# Fitting a helical minibinder to Csm2

How can a small protein cover exposed aromatic and aliphatic side chains while accommodating the charges scattered among them? That is the problem posed by this largely helical site on Csm2, a bacterial CRISPR protein. Nonpolar groups favor burial, whereas charged ones need water or a partner.

Target: MALVEKIWKDKAKEQINPWAFSEVAQEWAQRISQEGGGKEGHKNKNSQIRKYYDVIFNLNQRSKQGGGNWNFILAQLHRQLALVHYARGRDLVTDSFVKMMEELIKAVSEDAKRGPRDLETVAQFLEAFMAYYRECRPKD

Starting binder: DDDDDDDDDNDAPIDKLERSARLVAPEAKNKPLVDALLRYLRRAKREKVSADDAIATFDRALAKIEASQ

Here is the predicted structure of the unmutated complex.
């Protein structure tokens, strides 16, 4: 089951699964942190993962405050995918992290009337994910 | 095993930059600059320009596009 289907019970109707920001976020945080464990400790470091969350958090704040044109906010969001793929090519993140970020970012509608709410849901998921991730890798 | 199926994906970062540039094109006042950026990204992919250089060029162009609004 795709991550989008685990976050939204019914995305067209904007119905969010009750467990999206708890069990789902925790499961993904555990998987991604474990892939960077042991001899793979250079991958998926908390500091590497957090920078993508920080940008998305700021974009959501801009969107909620009515600042800026939606197309430019959305372009900045998709720029994060370029950076994530660049980090993958440098062996700094795993394929599971890239997949998570692709699914989250592509879930945000291009429609200015719907997209800001999708972005807020994505930002909320990443906030929960980062909280669990810090528990999984506290010494990064 | 985990990453043995790596795509050669210097192209993947550039593909995402191209997608990002296309998202601003309908709303950009400086259409020629957006068109120039898109042409650059296509050439960068074809010529295997490093992702690092493509990202830096993209960031500079996007800042100019936003400043033109």
């Amino acid at each position: 089951m795709a991550l989008v289907e685990k976050i939204w019970k019914d995305k067209a109707k904007e119905q969010i699964n009750p467990w999206a920001f708890s069990e789902v976020a925790q499961e993904w945080a555990q998987r991604i942190s474990q892939e960077g464990g042991g001899k793979e400790g250079h991958k998926n470091k908390n500091s590497q993962i957090r920078k993508y969350y920080d940008v998305i958090f700021n974009l959501n704040q801009r969107s909620k405050q009515g600042g800026g044109n939606w197309n430019f906010i959305l372009a900045q969001l998709h720029r994060q995918l370029a950076l994530v793929h660049y980090a993958r090519g440098r062996d700094l993140v795993t394929d599971s992290f890239v997949k998570m970020m692709e699914e989250l970012i592509k879930a945000v509608s291009e429609d200015a009337k719907r997209g800001p709410r999708d972005l807020e849901t994505v930002a909320q998921f990443l906030e929960a994910f980062m909280a669990y991730y810090r528990e999984c890798r506290p010494k990064d | 095993d985990d990453d043995d199926d790596d795509d050669d994906d210097n192209d993947a970062p550039i593909d995402k930059l191209e997608r990002s540039a296309r998202l601003v094109a309908p709303e950009a006042k400086n259409k020629p600059l957006v068109d120039a950026l898109l042409r650059y990204l296509r050439r960068a992919k074809r010529e295997k320009v490093s992702a690092d250089d493509a990202i830096a060029t993209f960031d500079r162009a996007l800042a100019k596009i936003e400043a033109s609004q």

All structures and binding effects here are computed, not measured. Each variant is made from the working design, the best so far, and compared with it. Mutations are always in the 69-residue binder.

## Helix 1 along the site

Binder Pro13 touches target His85 and Tyr86, Arg19 pairs with target Glu110, and Ser20 hydrogen-bonds to the backbone of target Ala75. Does P13Y + R19M + S20L help, hurt or make no difference?

Prediction: It hurts badly, and the variant cannot be placed reliably. Losing two polar interactions while adding bulk may explain this, but the mutations cannot be judged separately.

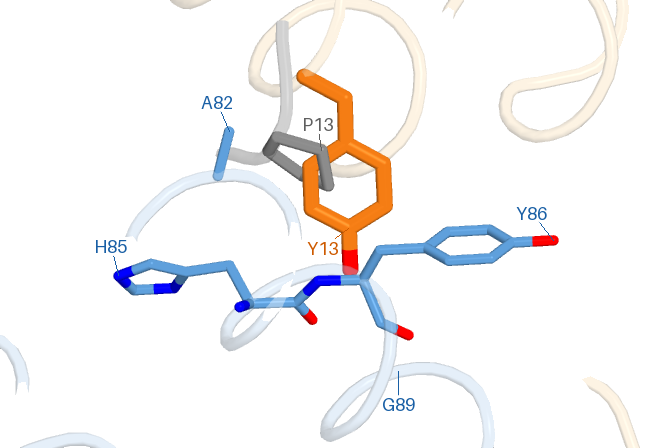
P13Y near target Ala82, His85, Tyr86 and Gly89, with the old side chain gray, the new one orange and target residues blue. The close-ups each come from a single predicted structure, whose polar contacts are dashed; some don't hold up in repeat predictions, and the text doesn't count them.

Binder Lys16 lies against target Leu81, Ala82 and His85 and forms a salt bridge with Glu102, despite the like charge of nearby Lys106. Does K16V damage the interface?

Prediction: Yes, binding likely suffers greatly. Valine keeps only Leu81 and Ala82, and binder Arg19 also loses its salt bridge. The short, neutral side chain apparently cannot replace lysine's reach and charge.

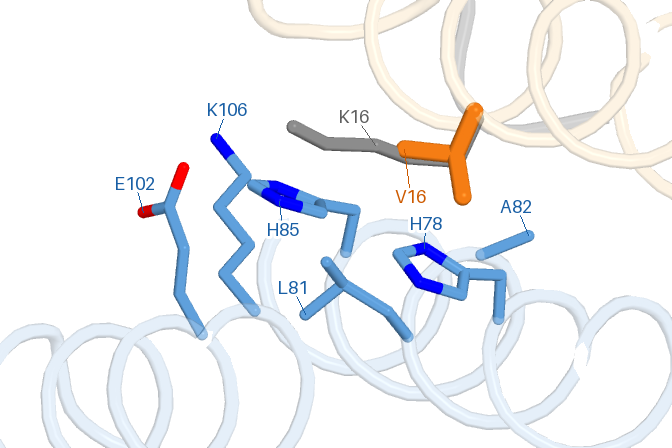
K16V with target His78, Leu81, Ala82, His85, Glu102 and Lys106.

Binder Val24 rests on target Phe72. Briefly, what does V24H do to binding?

Prediction: It impairs it severely, leaving no dependable binding mode. A larger, polar ring probably fits poorly where valine meets the aromatic surface.

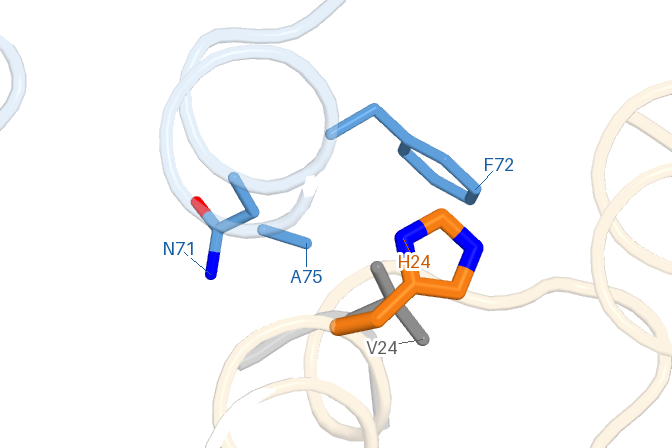
V24H, laid onto the earlier design's pose, with target Asn71, Phe72 and Ala75.

## The patches around target Phe72 and Tyr86

Binder Asp3 has no stable contact, Leu23 touches target Leu74, Ala75, His78 and Glu110, and Ile55 touches target Leu83 and Tyr86. How does D3Y + L23Y + I55F rate?

Prediction: It hurts. Tyr3 stays unengaged, Tyr23 keeps leucine's contacts, and Phe55 adds target Arg79 and Ala82. However, binder Pro13 and Lys16 each lose a contact, and Arg19 loses its salt bridge. The larger rings may shift helix 1, though no single mutation can be blamed.

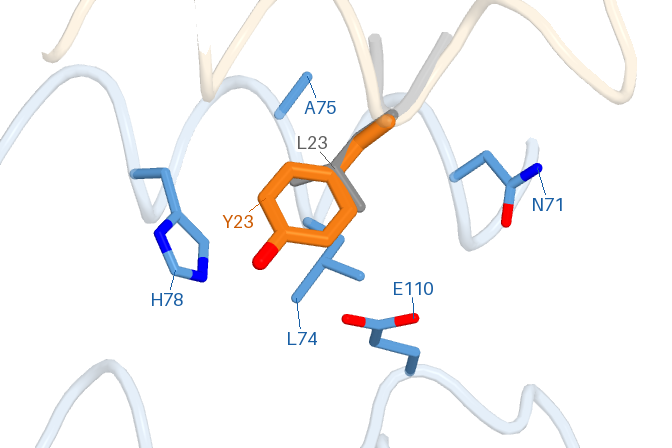
L23Y with target Asn71, Leu74, Ala75, His78 and Glu110.

Would V24S, which replaces the binder valine against target Phe72, weaken the interface?

Prediction: Yes, drastically, and the binder's placement becomes uncertain. Since both small serine and large histidine fare poorly, the position probably needs nonpolar character.

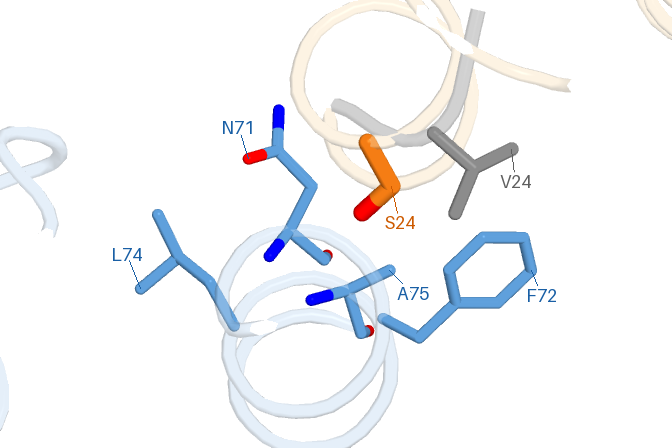
V24S, laid onto the earlier design's pose, with target Asn71, Phe72, Leu74 and Ala75.

Binder Ile65 meets target Phe72 from helix 3. In short, how does I65L affect binding?

Prediction: There is no clear effect, so isoleucine stays. Leucine, similar in size and hydrophobicity, keeps the contact. Elsewhere, binder Ser20 gains a hydrogen bond to the backbone of target Arg79 and loses touch with His78.

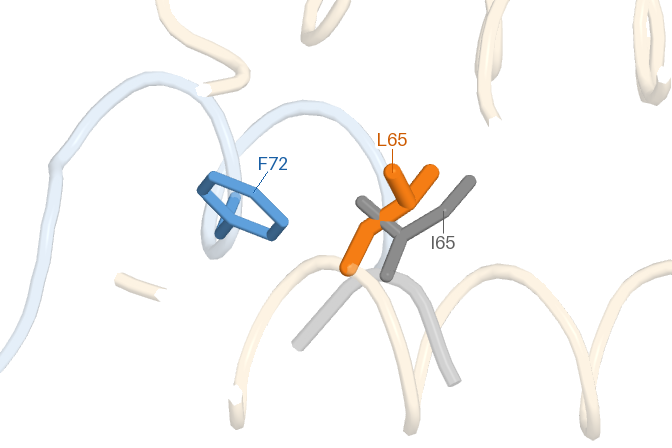
I65L beside target Phe72.

Binder Ile55 sits against target Leu83 and Tyr86. Is I55Q helpful, harmful or neutral?

Prediction: It is very harmful, and no convincing complex emerges. An amide on this hydrophobic patch would probably give up water without finding compensating hydrogen bonds.

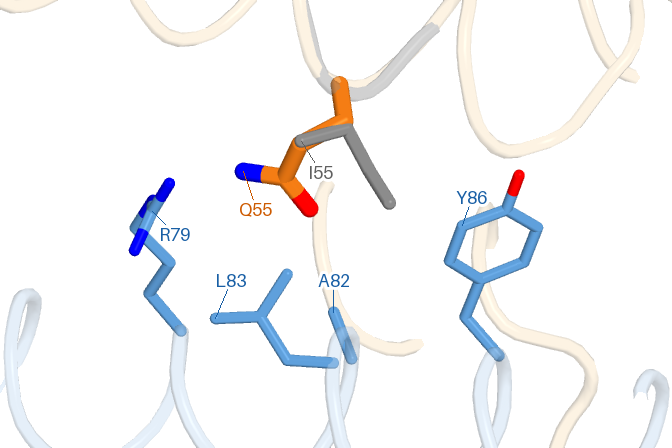
I55Q, laid onto the earlier design's pose, with target Arg79, Ala82, Leu83 and Tyr86.

Does I65Y, which exchanges the binder isoleucine on target Phe72 for a ring, disturb the interface?

Prediction: Yes, binding likely suffers greatly, with no trustworthy placement. Given that leucine is tolerated, tyrosine may be too bulky or too polar here.

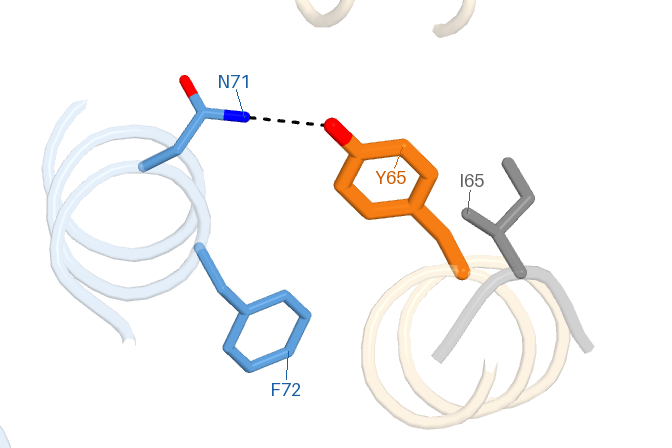
I65Y with target Asn71 and Phe72.

Binder Glu27 touches target Asn69 and Asn71. What does E27D mean for binding?

Prediction: It impairs it. Aspartate makes no lasting contact, and although binder Ala25 now reaches target Asn71, Val24, Ile65 and Gln69 all leave target Phe72. A charge held closer to the backbone may unsettle this end of the interface.

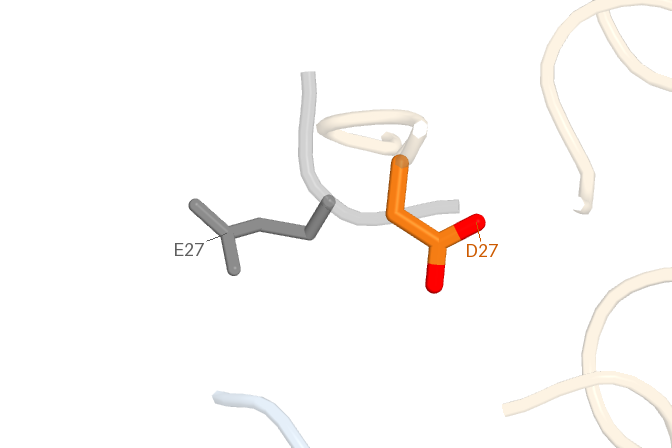
E27D, with the old binder laid onto the new pose and no target residue close enough to draw.

## Around target His85 and out to the edges

Binder Lys16 reaches past target Leu81, Ala82 and His85 to pair with Glu102. Does K16M help, hurt or change nothing?

Prediction: It hurts badly. Methionine keeps the nonpolar contacts but cannot form the salt bridge, and binder Arg19 again loses its own. Together with K16V, this suggests that the positive charge matters and length alone is insufficient.

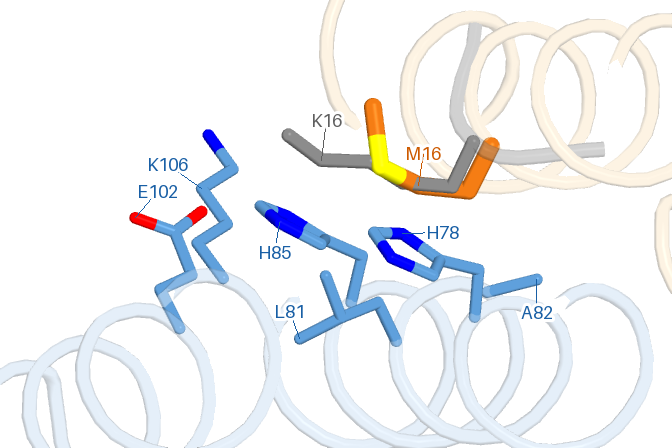
K16M with target His78, Leu81, Ala82, His85, Glu102 and Lys106.

Binder Ala51, at the start of helix 3, touches target Tyr86. Is A51P damaging to the interface?

Prediction: No, it likely benefits binding, and this variant becomes the working design. Proline keeps the same partner, while binder Glu27 loses target Asn69, so the contacts do not explain the gain. Proline often suits a helix's first turn and may steady this one.

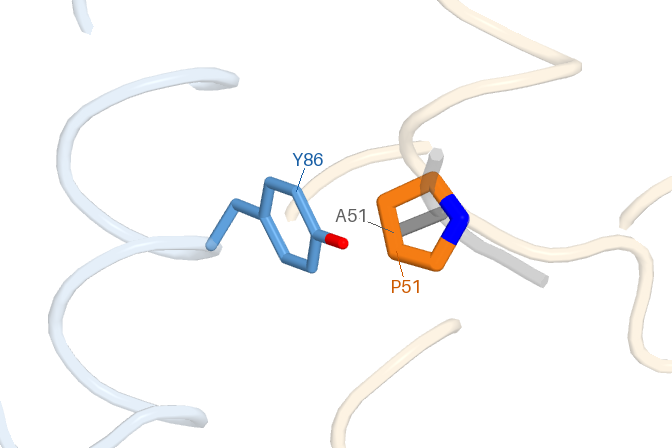
A51P beside target Tyr86.

Binder Pro13 now touches target Ala82, His85 and Tyr86. Briefly, what follows from P13M?

Prediction: Binding improves, and the mutation joins A51P in the working design. Methionine keeps Ala82 and Tyr86 but gives up His85, while binder Asp9 gains target Arg88 and Gly89, and Ile55 gains contact with Tyr86. A flexible nonpolar side chain may let this region settle more closely.

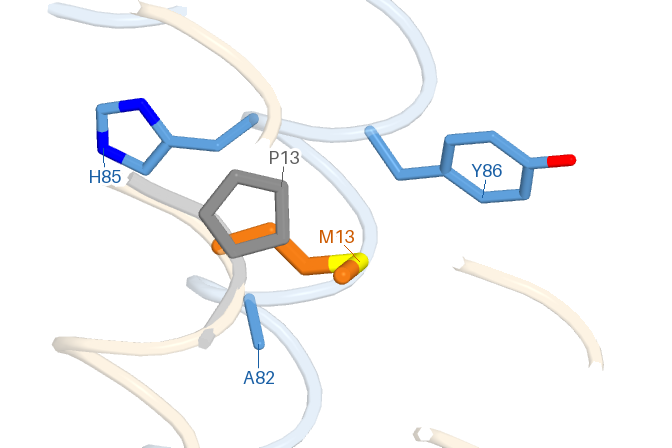
P13M with target Ala82, His85 and Tyr86.

Binder Asp6 grazes target Gly89, Asp9 touches target Arg88 and Gly89, and Glu27 currently meets target Asn69 and Asn71. How does D6R + D9A + E27V rate?

Prediction: It helps, and all three mutations are carried forward. Arg6 rests on Gly89, Ala9 makes only faint contacts, and Val27 adds target Phe72 to the two asparagines. Binder Glu66 also gains a salt bridge with target Arg62. Better cover for Phe72 or a less acidic binder could contribute, but neither is isolated.

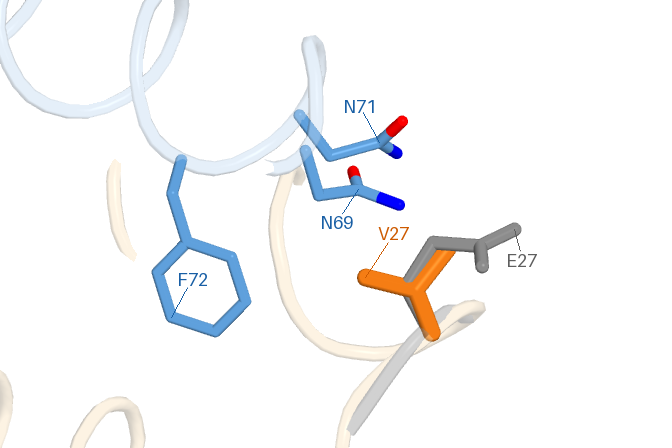
E27V with target Asn69, Asn71 and Phe72.

## The flanks and middle of helix 1

Binder Ala12 touches target His85, Leu17 touches target Ala82, and Ala61 has no regular partner. Would A12K + L17F + A61V harm the interface?

Prediction: No, binding likely holds, but without a gain the variant is set aside. The larger side chains find no new partners, while binder Asp52 loses target Tyr86 and Leu62 loses target Phe72.

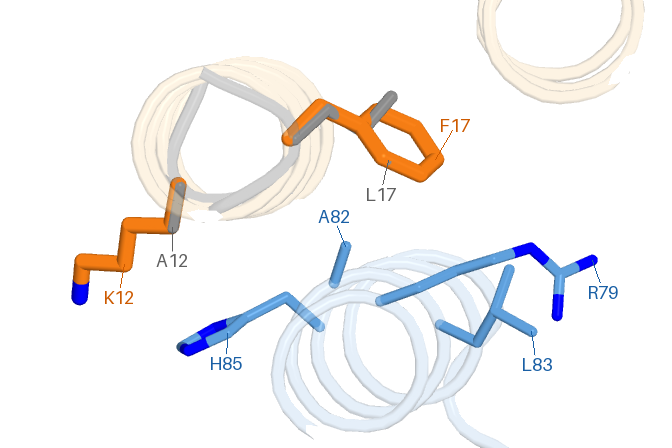
L17F and A12K with target Arg79, Ala82, Leu83 and His85.

Binder Asp5 makes no consistent contact with the target. What does D5E do to binding?

Prediction: Little, so aspartate stays. Glutamate reaches target Arg88 and forms a salt bridge, but an ion pair at the edge probably earns little in competition with water.

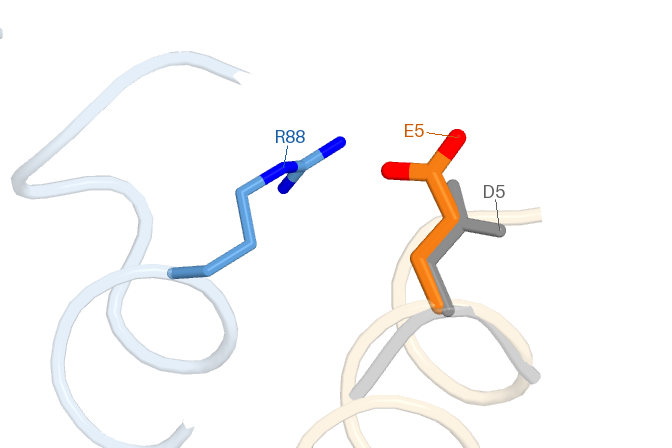
D5E beside target Arg88.

Binder Ser20 lies against target Ala75 and His78 and hydrogen-bonds to the Ala75 backbone. Is S20E a help, a hindrance or neither?

Prediction: It is a major hindrance, and the complex can no longer be modelled with confidence. Glutamate is probably too large for this close approach and cannot donate serine's hydrogen bond. The earlier variant containing S20L is consistent with that reading.

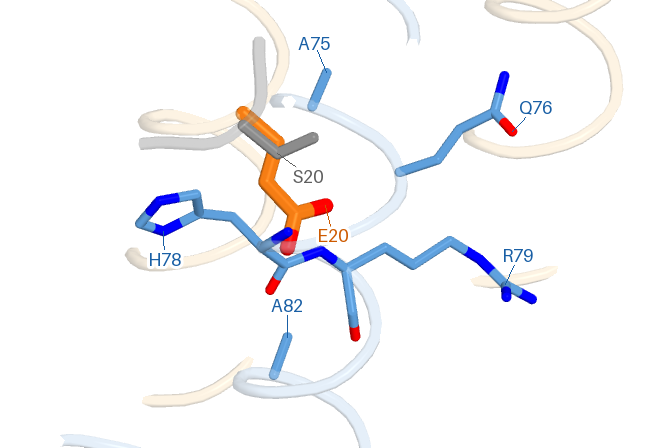
S20E with target Ala75, Gln76, His78, Arg79 and Ala82.

Binder Arg19 touches target His78 and pairs with Glu110. Does R19K cost the interface anything?

Prediction: No, binding likely holds, and the working design keeps arginine. Lysine preserves both interactions, suggesting that either long cation serves.

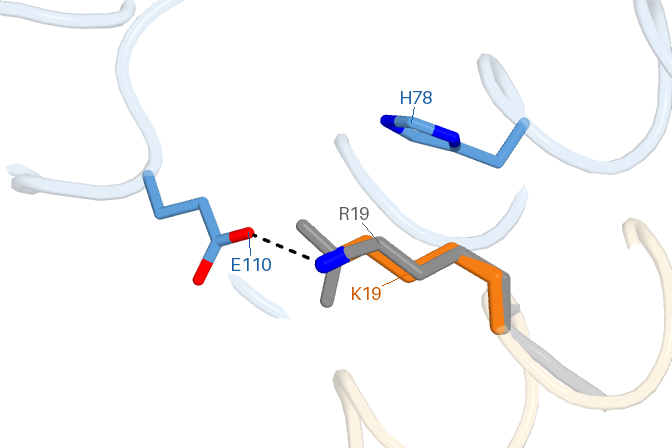
R19K with target His78 and Glu110.

Binder Ala12 touches target His85, Arg19 meets target His78 and Glu110, and Phe58 lies against target Arg79. Briefly, how does A12K + R19K + F58Y affect binding?

Prediction: It has no appreciable effect and is not adopted. All three positions keep their partners, although binder Leu62 loses target Phe72. The added lysine charge and tyrosine hydroxyl seem to find nothing new to engage.

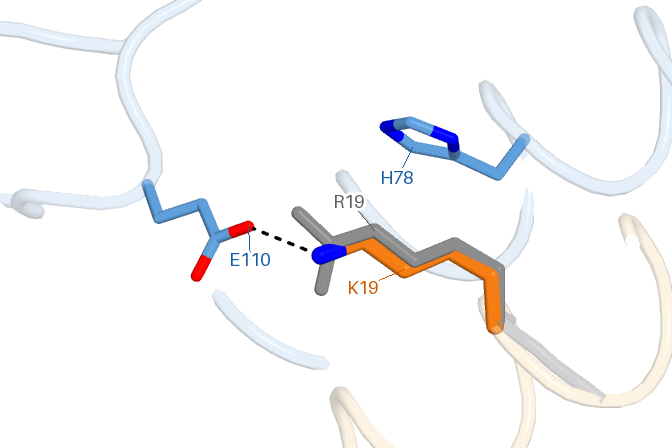
R19K, from the combined variant, with target His78 and Glu110.

## What Csm2 wants from a binder

The best design carries D6R + D9A + P13M + E27V + A51P. It is predicted to bind far better than the starting binder, with a confidently modelled interface.

Final binder: DDDDDRDDANDAMIDKLERSARLVAPVAKNKPLVDALLRYLRRAKREKVSPDDAIATFDRALAKIEASQ

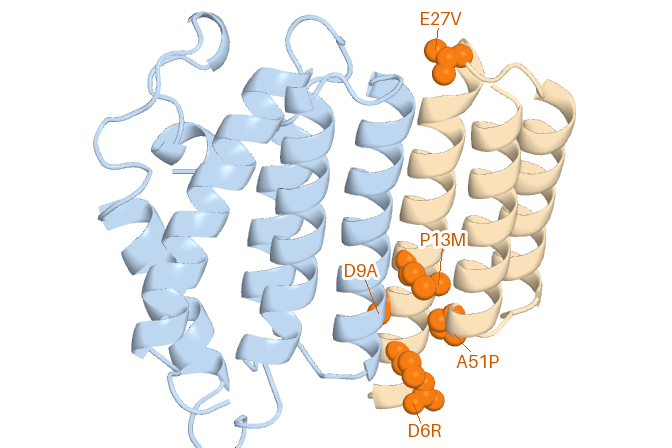
The final complex, with the target pale blue, the binder pale orange and side chains that differ from the start as orange spheres.

Along helix 1, the predictions favor lysine at binder position 16 for target Glu102, arginine or lysine at 19 for target Glu110, and a small serine at 20 to bond with the backbone of target Ala75. Binder Leu23 covers the neighboring surface and hydrogen-bonds through its backbone to target Asn71.

Around target Phe72, they favor aliphatic side chains: valine at binder position 24 and isoleucine or leucine at 65. Val27 also fits, though its benefit is seen only alongside Arg6 and Ala9. Around target Tyr86, they favor binder Met13, Pro51 and Ile55. Binder Phe58 and Asp59 meet target Arg79 throughout the final model's helix 3 contact, although their importance is not tested in isolation.

The predictions argue against removing the charge at binder position 16, putting glutamate at 20 or aspartate at 27, introducing polar side chains at 24 or 55, and placing tyrosine at 65. Extra bulk or a new salt bridge at the rim is no guarantee of a computed gain.